User: The target is the 2Fe-2S ferredoxin-type domain of Arabidopsis thaliana aldehyde oxidase 4: DDLVFAVNGEKFEVLSVNPSTTLLEFLRSNTCFKSVKLSCGEGGCGACIVILSKYDPVLDQVEEYSINSCLTLLCSLNGCSITTSDGL

The starting design is a 68-residue minibinder: GKKIKEGLLLPIFKKNGNVKDTPVLIENITEETLKKYKKEQSKYFDNDPKLKKQFIKMIDKQIEYVKQ

Co-folded model of the target and the binder:
């Protein structure tokens, strides 16, 4: 029931994650990822965009999506990889 | 290169309140689909009204985002 995901190639394990915690909140609280700006906090501006990499077992491929970190619940990221502008 | 598609990642909850291992990534999600998801998934927070309110508020933000 642990949440395991990666950000910029660094693995994170989060125990007992609060289901209301957003990815943006996580990224801000971890000072290594300061380039992700909180410009609006309500999901309307695109400044919190990150790249999600997720394996799709139907396609047998890793798929990449742009997602809004302020609209993404941290608990949904198990098994996913996140790339911010710091990881480019 | 190919342009990266925009997506919306939604958690799916088990009876015990934990998230399933395979949350749903939805391309081209609609307002109707989010309302159904909200109704179906918010019940897992019936025993915690504070978390239920927070979860619903977050999904409502996603609904407003899709309508734009």
């Amino acid at each position: 029931d642990d949440l395991v995901f990666a950000v910029n190639g660094e693995k994170f394990e989060v125990l007992s994650v609060n289901p209301s915690t957003t990815l943006l909140e996580f990224l801000r609280s971890n000072t290594c990822f300061k380039s992700v700006k909180l410009s609006c906090g309500e999901g309307g501006c695109g400044a919190c965009i990150v790249i999600l990499s997720k394996y799709d077992p139907v396609l047998d491929q890793v798929e990449e999506y742009s997602i809004n970190s302020c609209l993404t619940l941290l608990c949904s990221l198990n098994g996913c990889s996140i790339t911010t502008s710091d990881g480019l | 290169g190919k342009k990266i598609k925009e997506g919306l990642l939604l958690p799916i909850f088990k009876k015990n309140g934990n998230v399933k291992d395979t949350p749903v990534l939805i391309e081209n999600i609609t307002e109707e689909t989010l309302k159904k998801y909200k109704k179906e998934q918010s019940k897992y927070f019936d025993n915690d009204p504070k978390l239920k309110k927070q979860f619903i508020k977050m999904i409502d933000k996603q609904i407003e985002y899709v309508k734009q």

Where does it sit?

Model: A binder loop runs along the target's Glu64–Ser66 strand and reaches target Cys75 and Ser76. The binder's second helix covers target Pro19, Ser20, Leu71 and Leu73. All structures and binding outcomes here are computed predictions, not measurements.

User: If the binder carries serine in place of Pro11, does predicted binding get stronger?

Model: No, it is predicted to weaken. The loop proline rests against target Leu73, Cys75 and Ser76, while the serine variant has no reliable placement. The ring probably supplies both stiffness and a nonpolar surface. The starting design remains the current lead, on which each step builds.

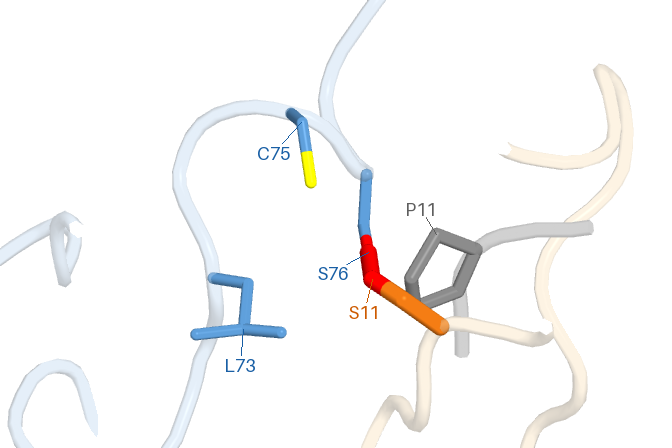
Serine (orange) replaces binder Pro11 (gray), with target Leu73, Cys75 and Ser76 in blue. Only one of the repeated predictions is pictured each time, with dashes for its possible hydrogen bonds; the text goes by what most predictions agree on, which may be fewer bonds.

User: Is the variant with glutamate in place of binder Tyr65 a stronger binder in the predictions?

Model: No, it is modelled as weaker. This second-helix tyrosine hydrogen-bonds to target Asn68 and lies against target Leu71. With glutamate the docking becomes uncertain, perhaps because a charged group covers leucine poorly.

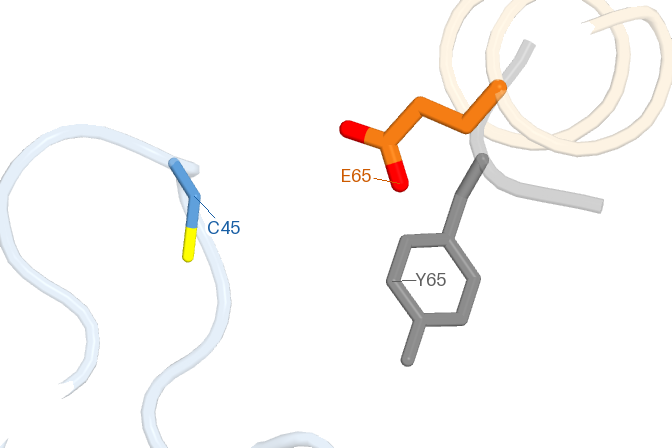
Glutamate replaces binder Tyr65, with the old binder overlaid on the new pose and target Cys45 drawn.

User: Do leucine in place of Ile4, tyrosine in place of Glu6 and leucine in place of Tyr65 weaken the binder's predicted hold?

Model: Yes, the prediction is weaker, with no dependable pose. Binder Ile4 normally meets target Ile51, Glu64, Tyr65 and Ser66, while binder Glu6 grazes target Ser66 and Asn68. Loop and helix change together, so no single change takes the blame.

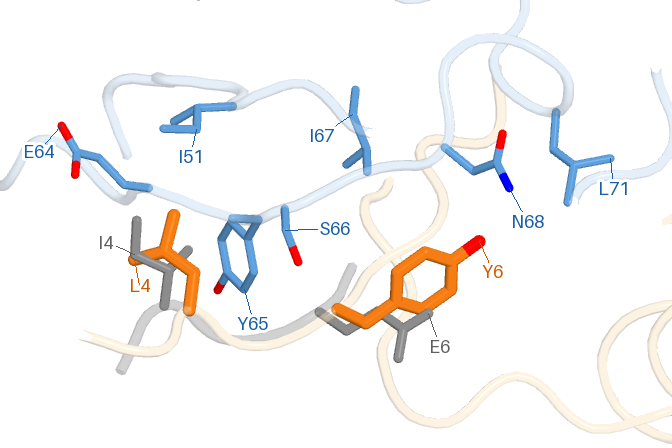
Leucine and tyrosine replace binder Ile4 and Glu6, with target Ile51 and Glu64 through Asn68.

User: With phenylalanine in place of Leu51, is the binder expected to lose grip?

Model: Yes, its predicted grip loosens. This second-helix leucine touches target Pro19, and the variant cannot be placed with confidence. The larger, rigid ring may not fit there.

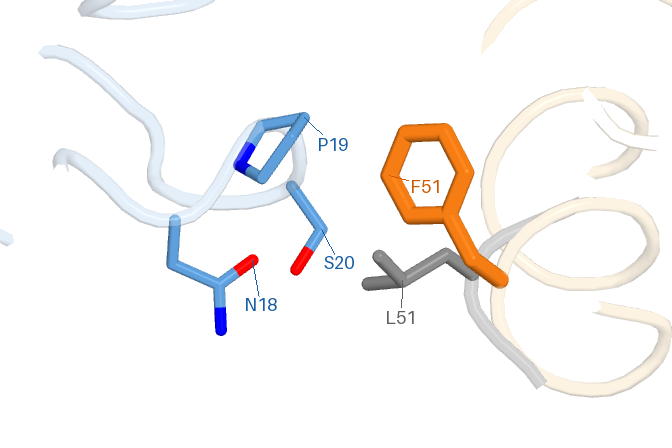
Phenylalanine replaces binder Leu51, with target Asn18, Pro19 and Ser20.

User: Is binding predicted to be better or worse with isoleucine in place of binder Leu9?

Model: Better in the prediction, and this becomes the current lead. The loop leucine contacts target Leu52, Ser76 and Leu77. Isoleucine keeps Leu52 and Ser76, and binder Asn18 loses its hydrogen bond to target Asp1. The contacts don't explain the gain, though branching near the backbone may favor an extended loop.

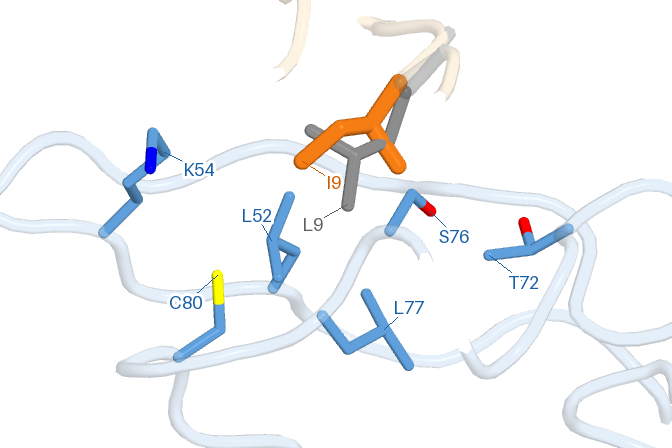
Isoleucine replaces binder Leu9, with target Leu52, Ser76 and Leu77.

User: If the binder carries methionine in place of Ile4, does modelled binding strengthen?

Model: No, it is expected to weaken instead. Methionine adds target Ile51 and Glu64 to the Tyr65 and Ser66 that isoleucine touches in this lead. However, binder Ile9 leaves target Leu52, and binder Phe13 and Phe45 leave target Pro19. The longer chain may shift the whole fit.

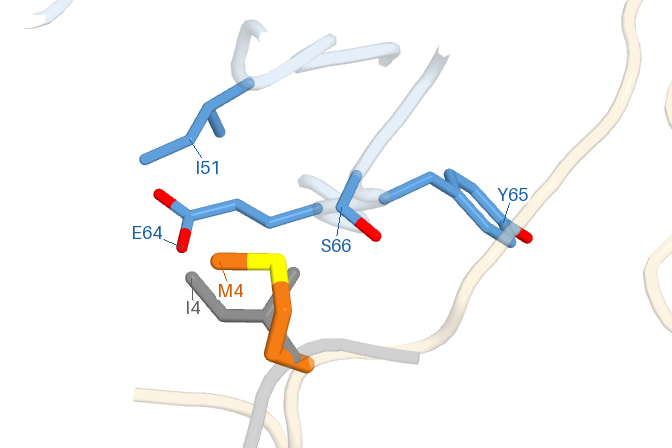
Methionine replaces binder Ile4, with target Ile51, Glu64, Tyr65 and Ser66.

User: Does leucine in place of Lys61 make a stronger predicted binder?

Model: No, it is predicted to bind about as well, so lysine stays. This second-helix position trades contact with target Leu71 for Gly41. Gains and losses elsewhere may cancel out.

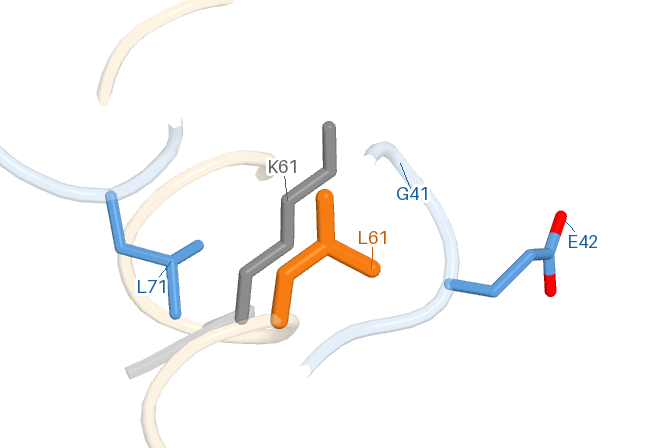
Leucine replaces binder Lys61, with target Gly41, Glu42 and Leu71.

User: Does isoleucine in place of binder Phe45 weaken computed binding?

Model: Not weaker, just equivalent in the prediction, and the change is not kept. The first-helix phenylalanine reaches target Pro19, whereas the smaller isoleucine makes no lasting contact. That contact appears dispensable here.

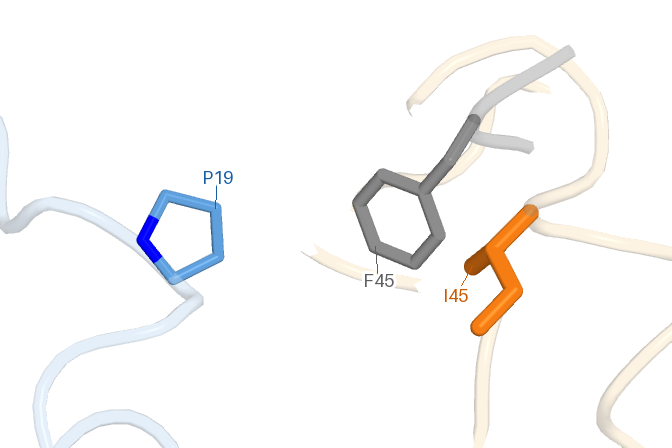
Isoleucine replaces binder Phe45, with target Pro19.

User: With lysine in place of Ile9, methionine in place of Gln62 and leucine in place of Tyr65, is the binder expected to lose grip?

Model: Yes, its predicted grip loosens greatly, and no convincing pose emerges. In the current lead, Ile9 meets target Leu52 and Ser76, while both helix residues touch target Leu71. A charge beside Leu52 could be costly, but this step does not isolate it.

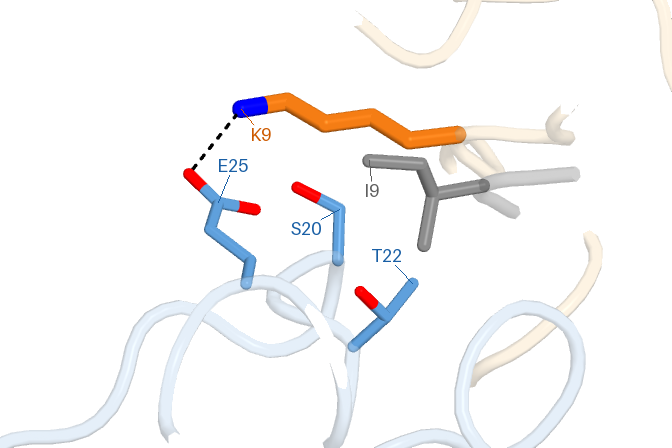
Lysine replaces binder Ile9, with the old binder overlaid on the new pose and target Ser20, Thr22 and Glu25 drawn.

User: Is modelled binding better or worse with phenylalanine in place of binder Glu6?

Model: Worse than the current lead, as modelled. Glutamate only brushes target Tyr65 and Ser66. The ring settles against Ser66, but contacts with target Leu52 and Pro19 are lost elsewhere, suggesting that the local gain disturbs the wider interface.

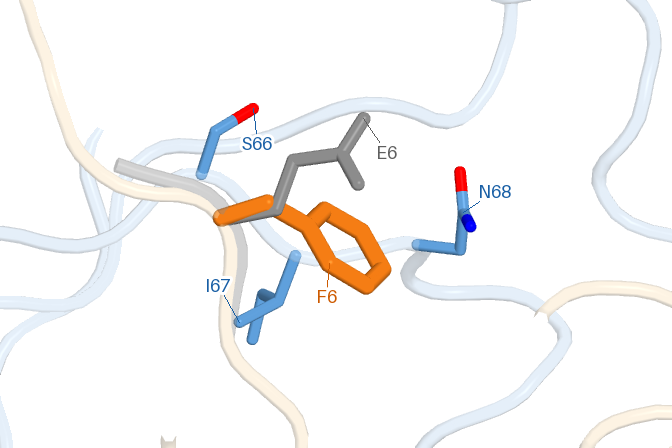
Phenylalanine replaces binder Glu6, with target Ser66, Ile67 and Asn68.

User: If the binder carries proline in place of Gly7, does predicted binding get stronger?

Model: No, it is predicted to weaken. Glycine's backbone hydrogen-bonds to that of target Ser66. Proline merely skims the strand, and binder Lys5 also loses its backbone bond to Ser66. Proline has no amide hydrogen and restricts the backbone, which probably spoils this pairing.

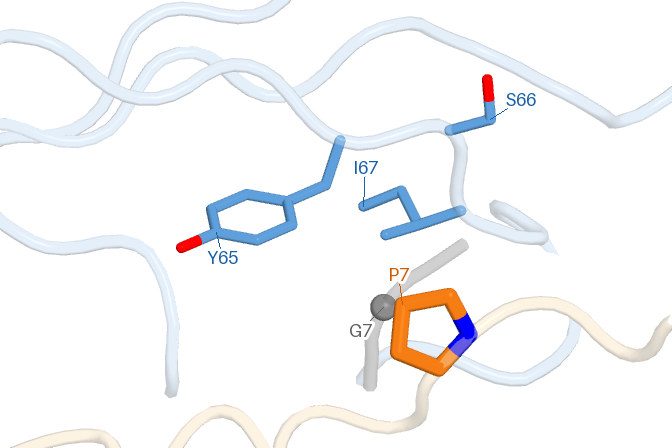
Proline replaces binder Gly7, with target Tyr65, Ser66 and Ile67.

User: Is the binder predicted to be stronger with methionine in place of Gln62?

Model: Yes, slightly stronger as computed, making it the current lead. Glutamine touches target Leu71 and hydrogen-bonds to its backbone. Methionine gives up that bond but contacts both Leu71 and Leu73. A flexible nonpolar chain plausibly suits these leucines.

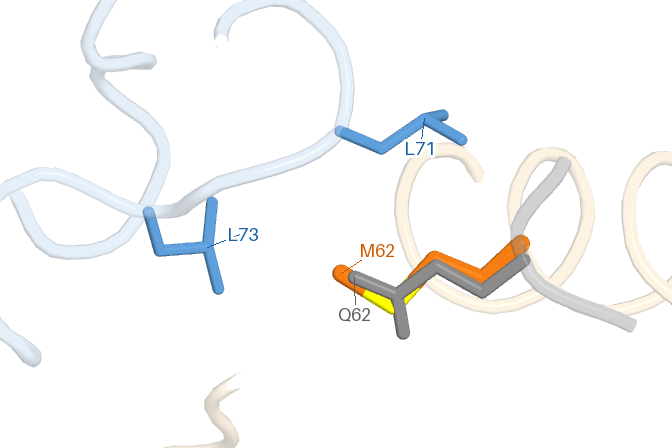
Methionine replaces binder Gln62, with target Leu71 and Leu73.

User: Do isoleucine in place of Leu8, serine in place of Ile26 and alanine in place of Ile59 weaken the binder's modelled hold?

Model: Not weaker; it is predicted stronger, in fact, and all three are carried forward. Loop position 8 loses contact with target Leu71, loop position 26 newly meets target Tyr65, and helix position 59 stays off the interface. Binder Pro11 and Thr22 gain target Ser76, and binder Val24 gains target Lys54, while binder Leu25 and Glu27 leave target Tyr65. The loops seem to resettle, though no one change can be credited.

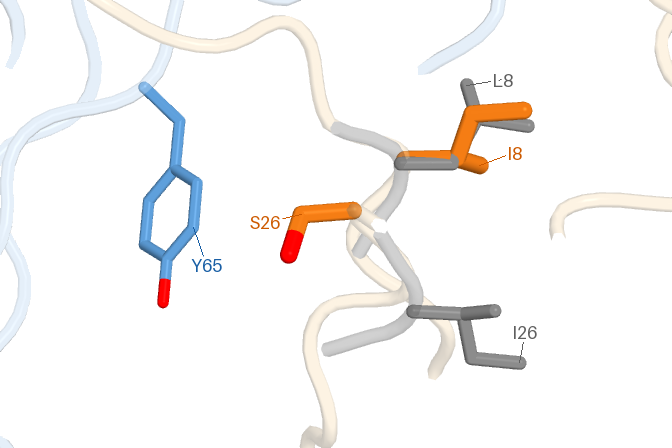
Serine and isoleucine replace binder Ile26 and Leu8, with the old binder overlaid on the new pose and target Tyr65 drawn.

User: With aspartate in place of Lys14, is the binder expected to lose grip?

Model: No, its predicted grip stays about the same, and the current lead stands. Neither residue keeps contact with the target, which may be why this loop tolerates a charge reversal.

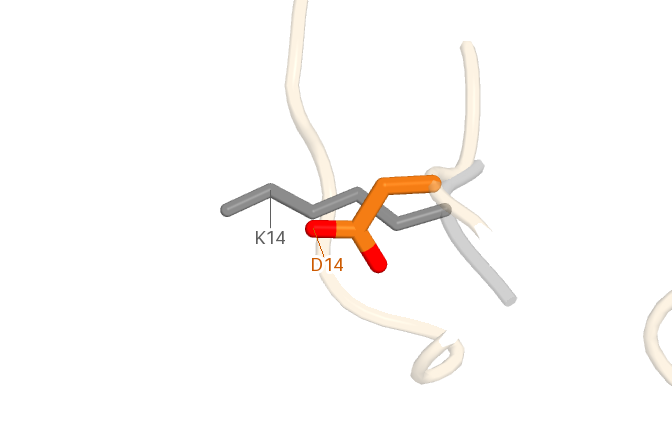
Aspartate replaces binder Lys14, with no target residue close enough to draw.

User: Is the binder predicted to do better or worse with aspartate in place of Lys14, glutamate in place of Lys39 and glutamate in place of Gln54?

Model: Slightly better in the prediction, so this is now the current lead. Positions 14 and 39 remain off the interface. At second-helix position 54, glutamate touches and hydrogen-bonds to target Ser20 just as glutamine does. The binder becomes more negative, but its contacts leave the gain unexplained.

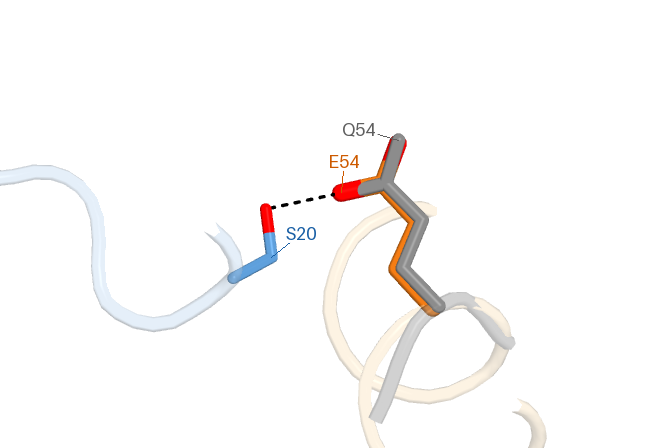
Glutamate replaces binder Gln54, with target Ser20.

User: If the binder carries valine in place of Gly7, tyrosine in place of Leu10 and valine in place of Tyr65, does computed binding strengthen?

Model: No, it is predicted to weaken sharply. Binder Val7 keeps the backbone bond to target Ser66 and adds contact with target Tyr65. Position 10 still grazes target Ser76, and binder position 65 still meets target Leu71. Binder Ile4, Ile9 and Ser26 lose contacts, so crowding along the strand is possible, but the changes cannot be separated.

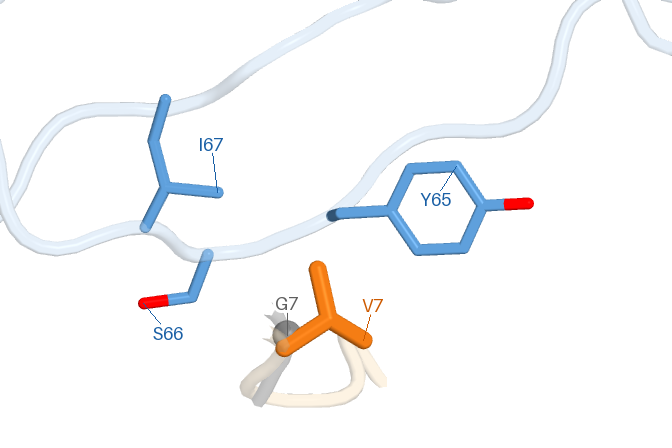
Valine replaces binder Gly7, with target Tyr65, Ser66 and Ile67.

User: Does histidine in place of Ile4 give a stronger predicted binder?

Model: No, it is expected to bind about as well, so isoleucine stays. Both contact target Ile51, Glu64, Tyr65 and Ser66. Histidine adds a hydrogen bond to Glu64, perhaps offset by the cost of taking polar groups out of water.

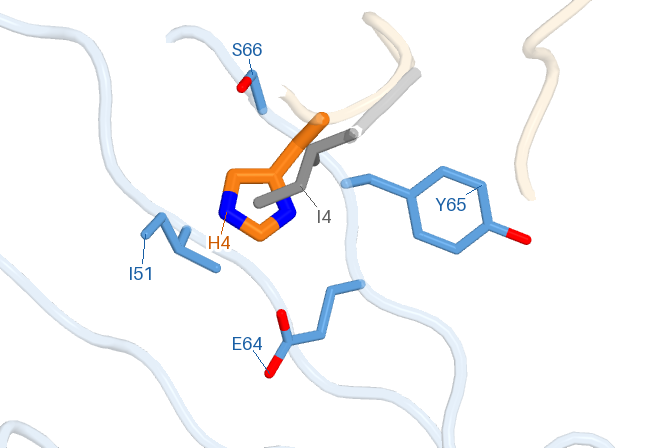
Histidine replaces binder Ile4, with target Ile51, Glu64, Tyr65 and Ser66.

User: With leucine in place of Ile4, tyrosine in place of Glu6 and isoleucine in place of Val19, is the binder expected to lose grip?

Model: Yes, its modelled grip loosens. Position 4 loses target Ser66, position 6 goes from brushing Ser66 to hydrogen-bonding with target Asn68, and position 19 keeps target Cys75. Binder Phe45 leaves target Pro19, and binder Glu54 loses its bond to target Ser20. Those distant losses may matter, though the responsible change is unclear.

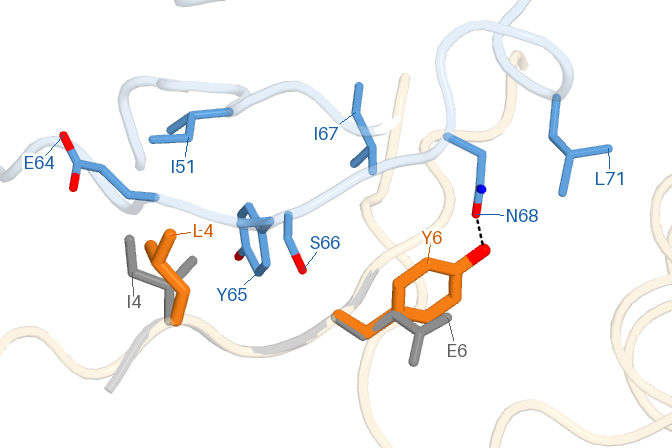
Leucine and tyrosine replace binder Ile4 and Glu6, with target Ile51 and Glu64 through Asn68.

User: Which design comes out best overall?

Model: It carries Ile8, Ile9, Asp14, Ser26, Glu39, Glu54, Ala59 and Met62, and is predicted to bind far better than the start, with a confidently modelled interface: GKKIKEGIILPIFDKNGNVKDTPVLSENITEETLKKYKEEQSKYFDNDPKLKKEFIKMADKMIEYVKQ

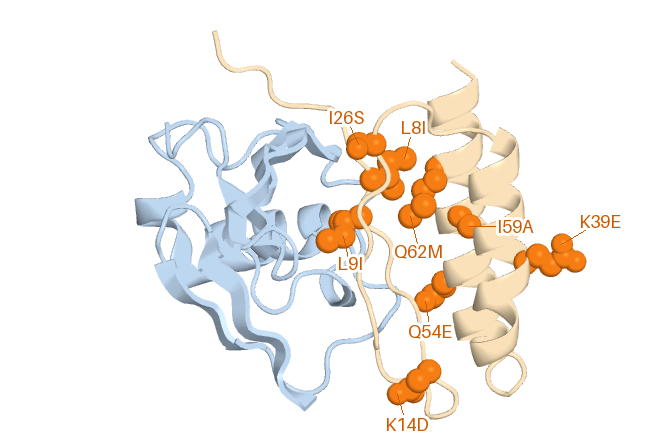
The final complex shows the target in pale blue, the binder in pale orange and side chains that differ from the start as orange spheres.

User: What does this target want from a binder?

Model: The predictions favor backbone pairing of binder Lys5 and Gly7 with target Ser66, with isoleucine or histidine at position 4 against the same strand. They favor isoleucine at 9 against target Leu52 and Ser76, and proline at 11 against target Leu73 and Cys75. On the second helix, they favor Met58, Met62 and Tyr65 as nonpolar cover for target Leu71, leucine at 51 beside target Pro19, and a hydrogen-bonding side chain at 54 for target Ser20.

They disfavor methionine at binder position 4, phenylalanine at 6 or 51, proline at 7, serine at 11 and glutamate at 65. Lysine at 9, valine at 7 and aliphatic residues at 65 are suspect only from combined changes. An added local contact is a poor guide to predicted binding when contacts elsewhere are lost.